A minibinder against diadenosine hexaphosphate hydrolase

The target was diadenosine hexaphosphate hydrolase (ATP-forming), an enzyme from Gammaproteobacteria. The site was a broad, largely hydrophobic surface of beta strands with their neighboring helices and loops. All the structures and outcomes that follow were computed, and none was measured in the laboratory.

The target sequence, which may be one domain of the enzyme: MLLTRRSDHLRDHPGQISFPGGRVEPGDAGPLATALREMDEELGIDPAHVGVAGYLPAQAVVTGFVVTPVVGFLPGDIAVRPDAREVAEAFEVPLRYVLDPINLRESTRVVHGLEVPVFEYTYSGHRIWGATASMLHTLARLISA

The starting design, a minibinder of 72 residues: MKKVKILTVDELEKRLKKVIILFEGDEKERKEFEKRIGNKPKTVEFKLLGKRYRVTFYKEGDEFKARLELLN

Here is the predicted structure of the unmutated complex.
Amino acid sequence: MLLTRRSDHLRDHPGQISFPGGRVEPGDAGPLATALREMDEELGIDPAHVGVAGYLPAQAVVTGFVVTPVVGFLPGDIAVRPDAREVAEAFEVPLRYVLDPINLRESTRVVHGLEVPVFEYTYSGHRIWGATASMLHTLARLISA
Amino acid sequence: MKKVKILTVDELEKRLKKVIILFEGDEKERKEFEKRIGNKPKTVEFKLLGKRYRVTFYKEGDEFKARLELLN
């Protein structure tokens, strides 16, 4: 699984682990085009080298935005060229690691009197939490079912 | 003719890396994509570099395996 760490110089969520992607801009032909354009901008991955396989359910975000995870495949030898202005680091988490339930830390937090499940993975010193961990957990559940 | 390979998940990732790419956008576009999520993600089909693939994930004992099919 290809992940990024946000630049430490960004104002919002510096150093946070996330998937590549972003918001729709004028001129985007649709959600797939947006996802591929953002990956190219952040990581230098040619959209022609992405085999789109499907989509996961939309993820609720705390800010009220809706995020749609696009699932695809890259050639195993793909070159990654991070844009240092936005991406401090690009790294990979093996799919085997995500699929093994021993690697998932699940807990609850109380937010405004409600118990909310929270998920976390830690790989090679990278703490993966929040929406990113939730998406990895969803993927692992759907593959395992 | 079809070619079929049975791979560990690690062996699959040397050939084909699974990725997630985020789209943040319109509710109408989101609902259209949700109609496509009716398939279980154990079996997916896609095109990459002029070839069509089918990948099926399954568990054998305690290990995840992938059946990689080259279609046509």
């Amino acid at each position: 699984m290809l992940l990024t760490r946000r630049s430490d110089h960004l104002r919002d969520h510096p150093g946070q682990i996330s998937f590549p992607g972003g918001r729709v801009e004028p001129g985007d032909a649709g959600p797939l085009a947006t996802a591929l354009r953002e990956m190219d901008e952040e990581l230098g991955i040619d959209p022609a080298h992405v085999g789109v396989a499907g989509y996961l359910p939309a993820q609720a975000v705390v800010t009220g935005f809706v995020v749609t995870p696009v699932v695809g495949f890259l050639p195993g030898d793909i070159a990654v060229r991070p844009d240092a202005r936005e991406v401090a680091e690009a790294f990979e988490v093996p799919l085997r690691y995500v699929l093994d339930p021993i690697n998932l830390r699940e807990s609850t937090r109380v937010v405004h009197g409600l118990e909310v499940p929270v998920f976390e993975y830690t790989y090679s010193g990278h703490r993966i939490w929040g929406a990113t961990a939730s998406m990895l957990h969803t993927l692992a559940r759907l593959i395992s079912a | 003719m079809k070619k079929v390979k049975i791979l560990t998940v690690d062996e699959l990732e040397k050939r084909l890396k699974k990725v997630i790419i985020l789209f943040e956008g319109d509710e109408k576009e989101r609902k259209e994509f949700e109609k496509r999520i009716g398939n279980k993600p154990k079996t997916v089909e896609f095109k990459l570099l002029g070839k069509r693939y089918r990948v099926t994930f399954y568990k054998e004992g305690d290990e995840f395996k992938a059946r990689l099919e080259l279609l046509n």

A binder strand, from Lys17 to Glu24, ran through the site and made backbone hydrogen bonds with the target. Each mutant was made from the best design so far, called the working design, and compared with it.

The first mutant was L22F, and the modelled interface improved. In the binder's central strand, Leu22 had touched target Phe19, Val67, Pro69 and Met135. Phenylalanine gave up the last two but lay along target Pro20, Gly21 and Gly22, with the backbone hydrogen bonds intact, while binder Ile21 gained contacts. A flat ring probably suited the backbone left exposed by the glycines. The edit was carried forward.

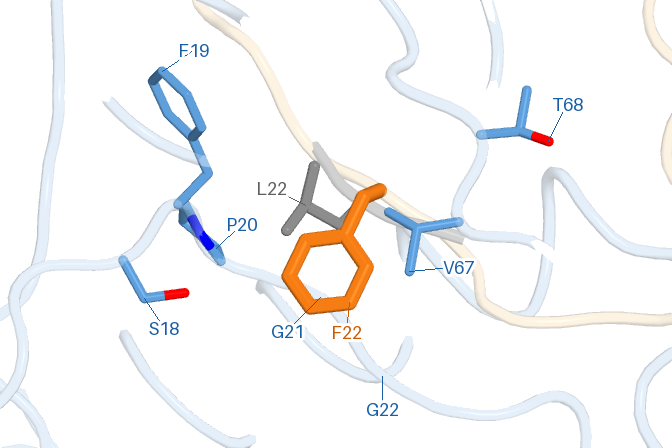
L22F is shown with the old side chain in gray, the new one in orange and target residues, including Phe19, Gly21 and Val67, in blue. Throughout, dashed lines are the polar contacts of just the one model drawn; some don't hold up in repeat predictions, and the text doesn't count them.

With L48Y, the modelled interface deteriorated sharply. Binder Leu48 had nestled among target His49, Val50, Gly51, Leu74 and Pro75, whereas tyrosine reached only Pro75. Binder Phe46 and Leu49 lost contacts too, suggesting that the larger ring did not fit this corner.

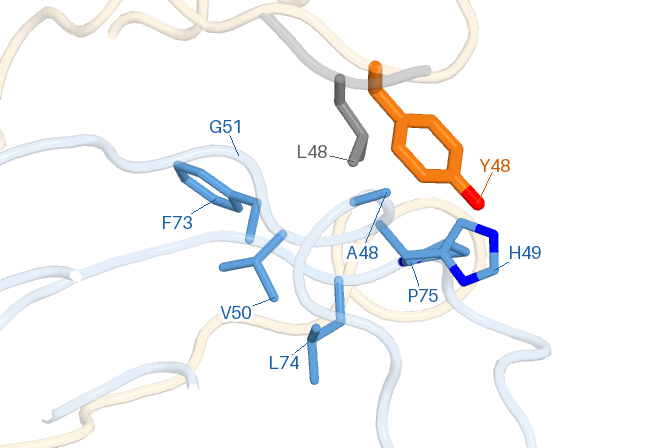
L48Y is shown beside target His49, Val50, Gly51 and Pro75.

F64W left the modelled interface essentially unchanged. Both rings rested against target Leu99, Ile143 and Ser144, so the extra bulk found no new partner. The working design stayed as it was.

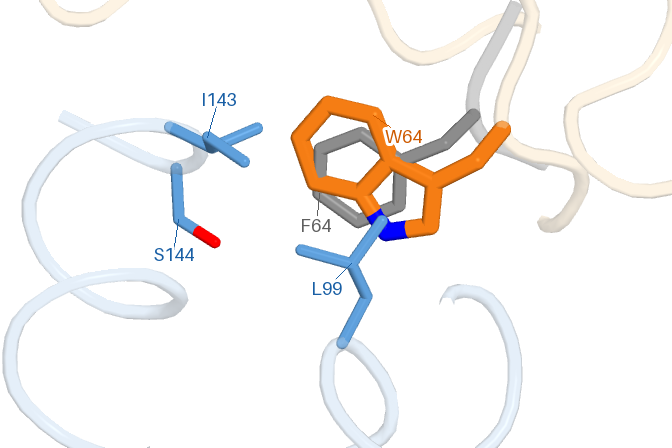
F64W is shown with target Leu99, Ile143 and Ser144.

Next came E13Y/F57M, and the modelled interface deteriorated greatly. Binder Glu13 had hydrogen bonded to the backbone of target Leu95, and binder Phe57 had touched target Phe73, Leu95 and Ile143. The mutant could not be placed reliably on the target, so its new contacts were unknown, and neither edit could be blamed alone.

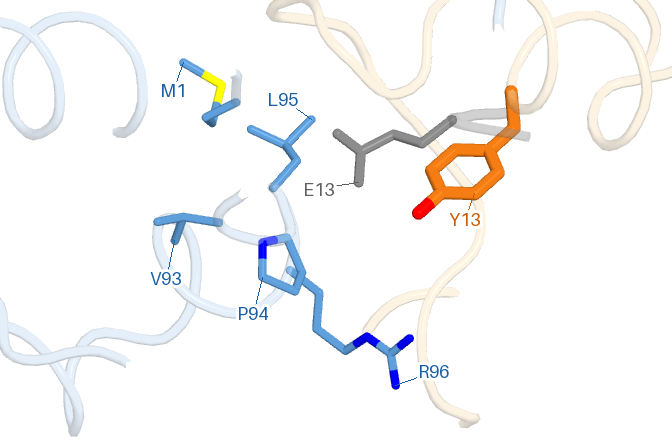
E13Y is shown near target Pro94, Leu95 and Arg96.

The modelled interface also deteriorated severely with L16P. Binder Leu16 had only grazed target Phe73, Leu74 and Gly76, and the mutant had no dependable predicted placement. Proline lacks an amide hydrogen and restricts the backbone, so it may have distorted the start of the central strand.

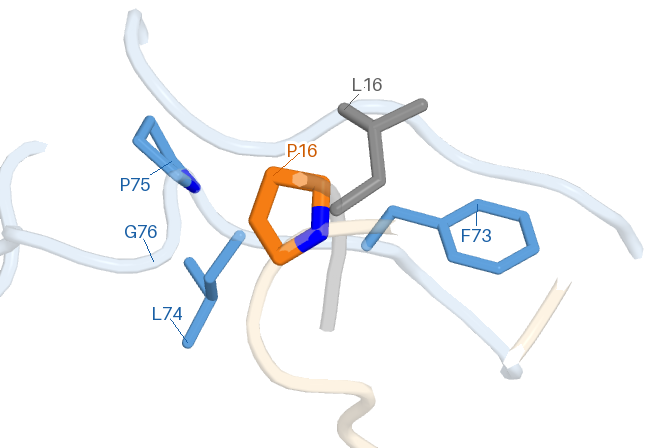
L16P is shown alongside target Phe73, Leu74, Pro75 and Gly76.

For E24F/K42V, the modelled interface deteriorated markedly. Binder Phe24 added contacts with target Arg23 and Phe65, but lacked the backbone hydrogen bond that glutamate had made to target Val24. Binder Val42 lost lysine's hydrogen bond to target Ala145. Either loss could have mattered.

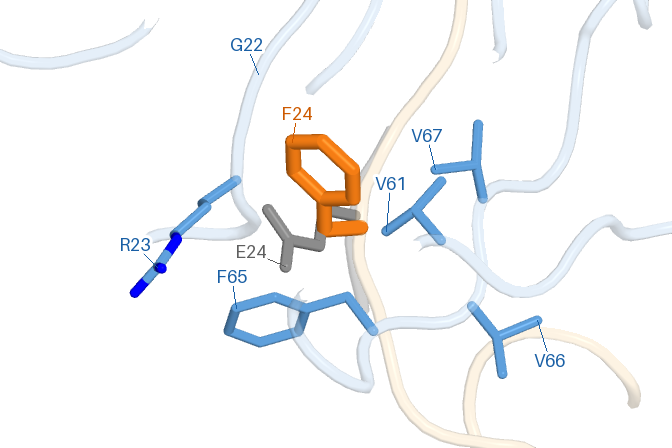
E24F is shown among target Gly22, Arg23, Phe65 and Val67.

I20Y made the modelled interface deteriorate. Binder Ile20 had touched target Met1, Phe19 and Pro69. Tyrosine exchanged Pro69 for Leu56, Val71, Met135 and Leu139, but its binder neighbor Ile21 lost target Pro20, Leu36 and Val70. The ring's longer reach may have come at the price of unsettling the strand.

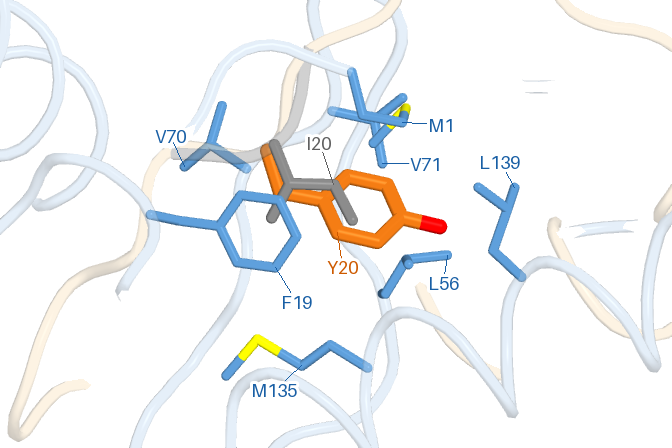
I20Y is shown with target Met1, Phe19, Leu56, Val71, Met135 and Leu139.

With I21L, the modelled interface held steady. Leucine kept isoleucine's contacts with target Ala35, Leu36, Met39 and Val70, along with the backbone hydrogen bond, though it lost Pro20. This hydrophobic pocket seemed to accept either shape, and the edit was not retained.

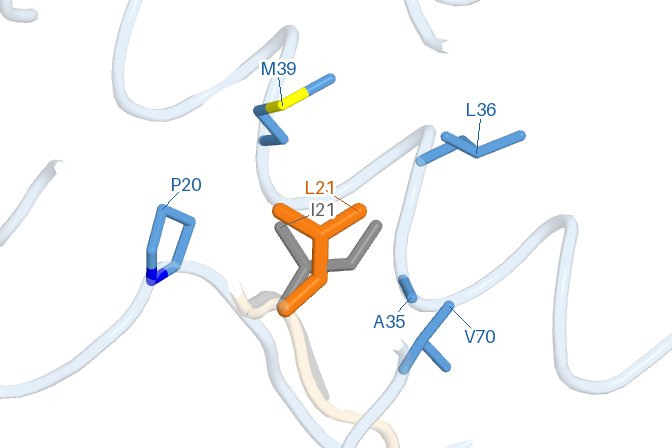
I21L is shown against target Pro20, Ala35, Leu36, Met39 and Val70.

The modelled interface deteriorated in the G38F mutant. In a binder loop, glycine had scarcely reached target Gly54 and Tyr55. Phenylalanine leaned on Tyr55, but binder Phe33, Glu34 and Ile37 all lost contacts. The loop probably needed glycine's small size or flexibility.

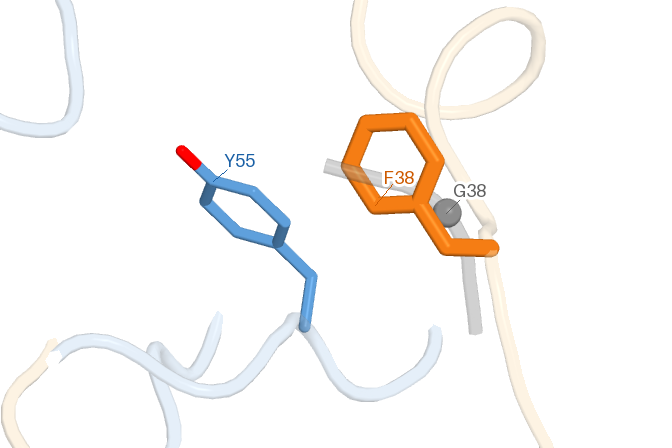
G38F is shown next to target Tyr55.

K14E made no appreciable difference to the modelled interface. Lysine and glutamate alike merely brushed target Gly76, so the charge at this binder helix position appeared to matter little. The edit was left behind.

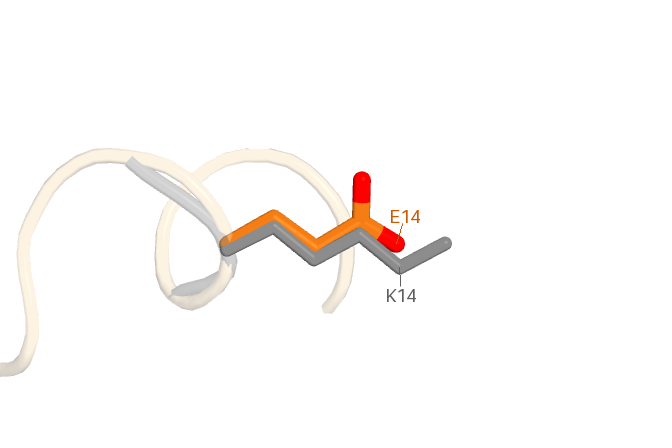
K14E is shown with no target residue close enough to draw.

With E13F, the modelled interface deteriorated substantially. The ring touched target Phe73 and Leu95, but glutamate's contact with Pro94 and its hydrogen bond to the Leu95 backbone were gone. A phenylalanine side chain cannot replace that bond, which suggests that this position needed a polar group despite its hydrophobic surroundings.

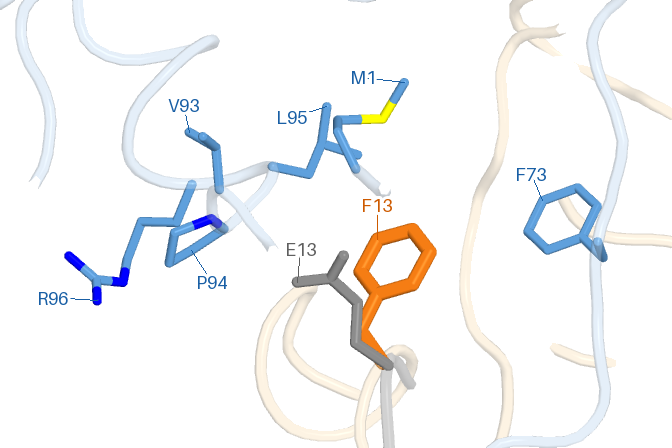
E13F is shown with target Phe73, Pro94 and Leu95.

E34L/K42R caused the modelled interface to deteriorate sharply. Binder residue 34 still touched target Tyr55, and binder residue 42 still hydrogen bonded to the backbone of target Ala145. The contacts did not explain this result.

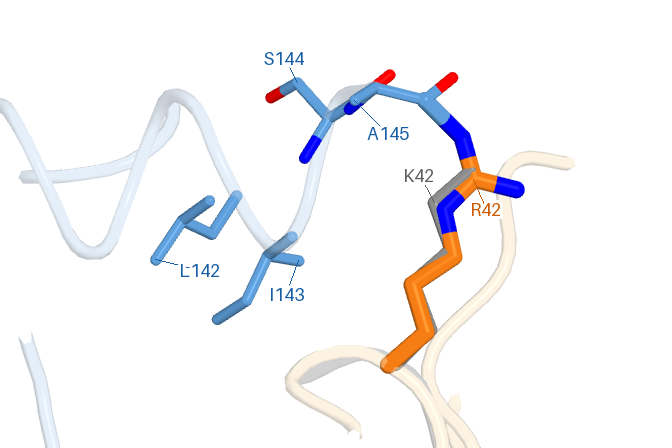
K42R is shown beside target Leu142, Ile143, Ser144 and Ala145.

Then came I37Y/F64W, and the modelled interface improved greatly. Binder Tyr37 kept isoleucine's contacts with target Gly54 and Tyr55 and added Val52, while binder Gly38 gained a backbone hydrogen bond with target Tyr55. Binder Trp64 had the same partners as the phenylalanine before it. Since F64W alone had been neutral, I37Y probably supplied the gain, perhaps by settling its loop against the target strand. Both edits joined the working design.

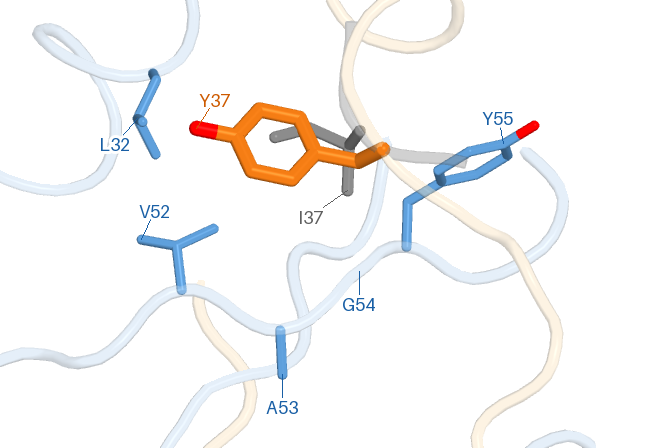
I37Y is shown with target Leu32, Val52, Gly54 and Tyr55.

In K17Y/E24D, the modelled interface deteriorated heavily. Salt bridges vanished at both ends of the central strand, where binder Lys17 had paired with target Glu92 and binder Glu24 with target Arg23. Tyrosine carries no charge, and aspartate was presumably too short. Binder Gly25 also lost its backbone hydrogen bond with target Val66. The share of each edit remained unknown.

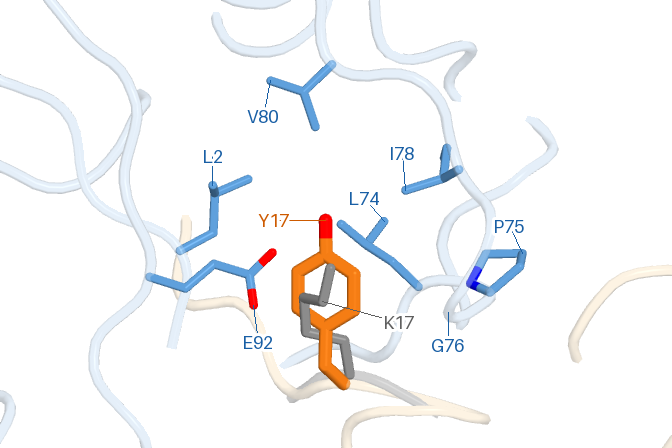
K17Y is shown near target Leu74, Gly76, Ile78 and Glu92.

The modelled interface improved with K18M. Binder Lys18 had lain among target Met1, Phe73, Leu95 and Leu139, all hydrophobic. Methionine kept those contacts and added Val71 and Ile143. A flexible, uncharged side chain probably filled this patch without the cost of burying a charge. The working design took on the edit.

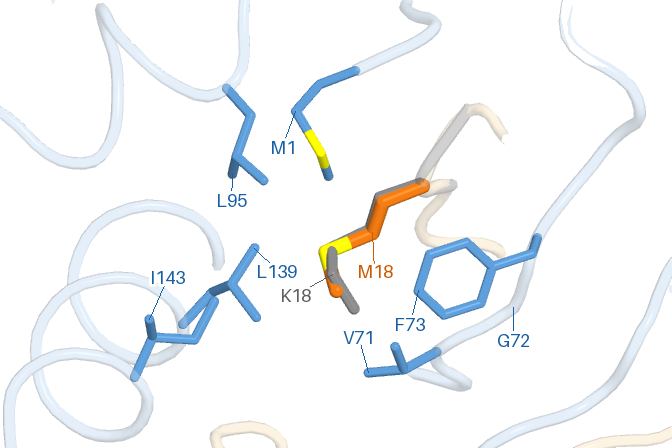
K18M is shown among target Met1, Val71, Phe73, Leu95, Leu139 and Ile143.

With V19Y/F23M, the modelled interface deteriorated drastically. Binder Val19 had sat against target Met39, Gly72 and Leu74, and binder Phe23 against target Val24, Pro31, Thr34, Thr68 and Val70. No trustworthy arrangement emerged for the mutant. Crowding by tyrosine and loss of the phenylalanine ring were both plausible causes.

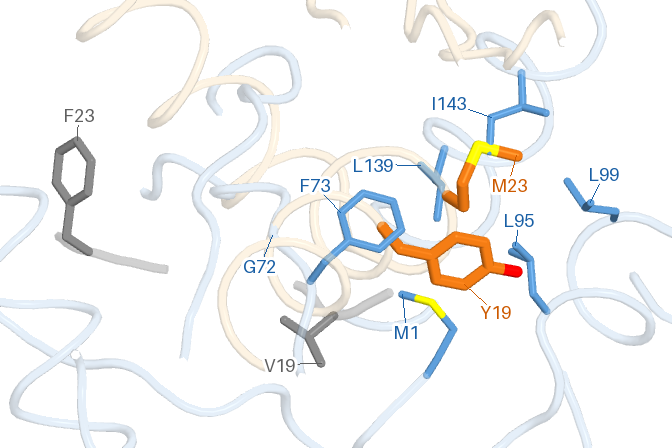
V19Y/F23M is shown laid onto the earlier design's pose, with target residues including Met1, Gly72, Phe73 and Leu95.

F46V/W64F left the modelled interface about where it was. Binder Val46 kept target Gly51 and Phe73 but lost Ala53, and the smaller ring at binder position 64 kept the same partners. Neither position seemed to need its extra bulk, and the working design was unchanged.

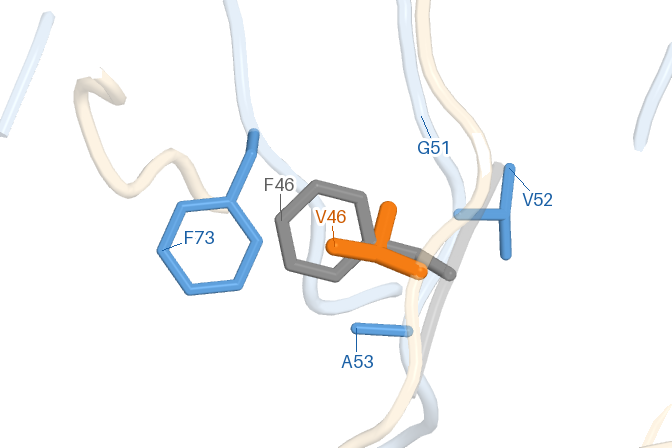
F46V is shown over target Gly51, Val52, Ala53 and Phe73.

The modelled interface was likewise little changed by F46L. Leucine, like valine, touched target Gly51 and Phe73 without reaching Ala53, again suggesting that an aromatic ring was optional here. The binder kept Phe46.

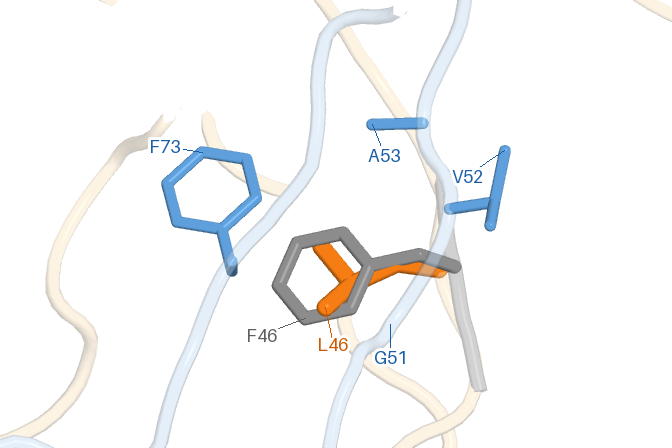
F46L is shown beside target Gly51, Val52, Ala53 and Phe73.

For N39L, the modelled interface deteriorated steeply. Leucine kept asparagine's contact with target Tyr55 and added Leu56, and binder Lys42 gained a hydrogen bond to target Ala145. However, binder Gly38 lost its backbone hydrogen bond with target Tyr55, and binder Met18 and Glu29 lost contacts. The hydrophobic side chain may have pulled the loop out of position, and the edit was discarded.

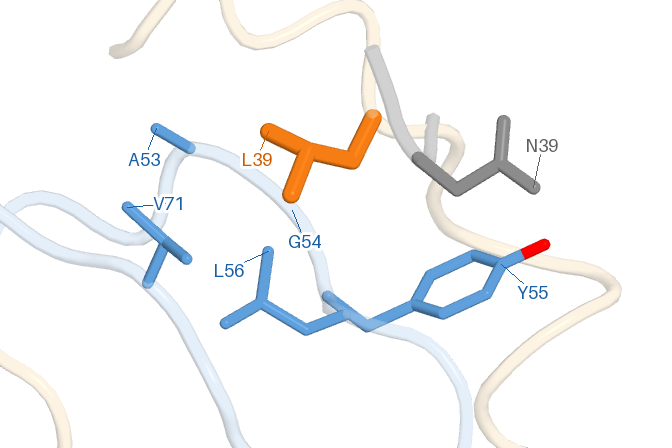
N39L is shown with target Gly54, Tyr55, Leu56 and Val71.

The best design overall carried K18M/L22F/I37Y/F64W, and its modelled interface was greatly improved over that of the start.

Its sequence: MKKVKILTVDELEKRLKMVIIFFEGDEKERKEFEKRYGNKPKTVEFKLLGKRYRVTFYKEGDEWKARLELLN

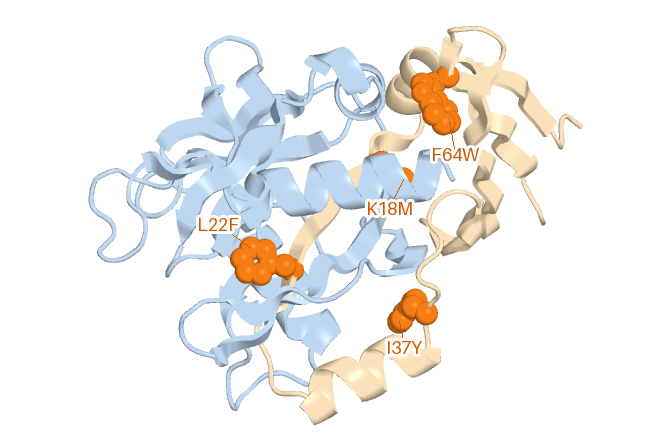
The whole final complex is shown with the target in pale blue, the binder in pale orange and the side chains of K18M/L22F/I37Y/F64W as orange spheres.

So what did this target want from a binder? The predictions favored a central strand, at binder positions 17 to 24, that paired with the target backbone and offered hydrophobic side chains of fitting size. That meant methionine at 18 for the patch around target Phe73 and Leu139, isoleucine over tyrosine at 20, isoleucine or leucine at 21, and phenylalanine at 22 against the target's glycines. Beside target Tyr55, they favored a binder loop of Tyr37, Gly38 and Asn39. Binder position 48 preferred leucine to tyrosine, while 46 accepted several hydrophobic side chains, 64 either phenylalanine or tryptophan, and 14 either charge.

The predictions also favored keeping the polar anchors. The clearest was binder Glu13 at the backbone of target Leu95, while the salt bridges from binder Lys17 and Glu24 were tested only in combined edits. The things to avoid were proline at the start of the central strand, an aromatic ring in place of binder Glu13, and bulky hydrophobic residues at binder positions 38 and 39. Added contacts tended to help predicted binding only when the neighboring packing and hydrogen bonds largely survived.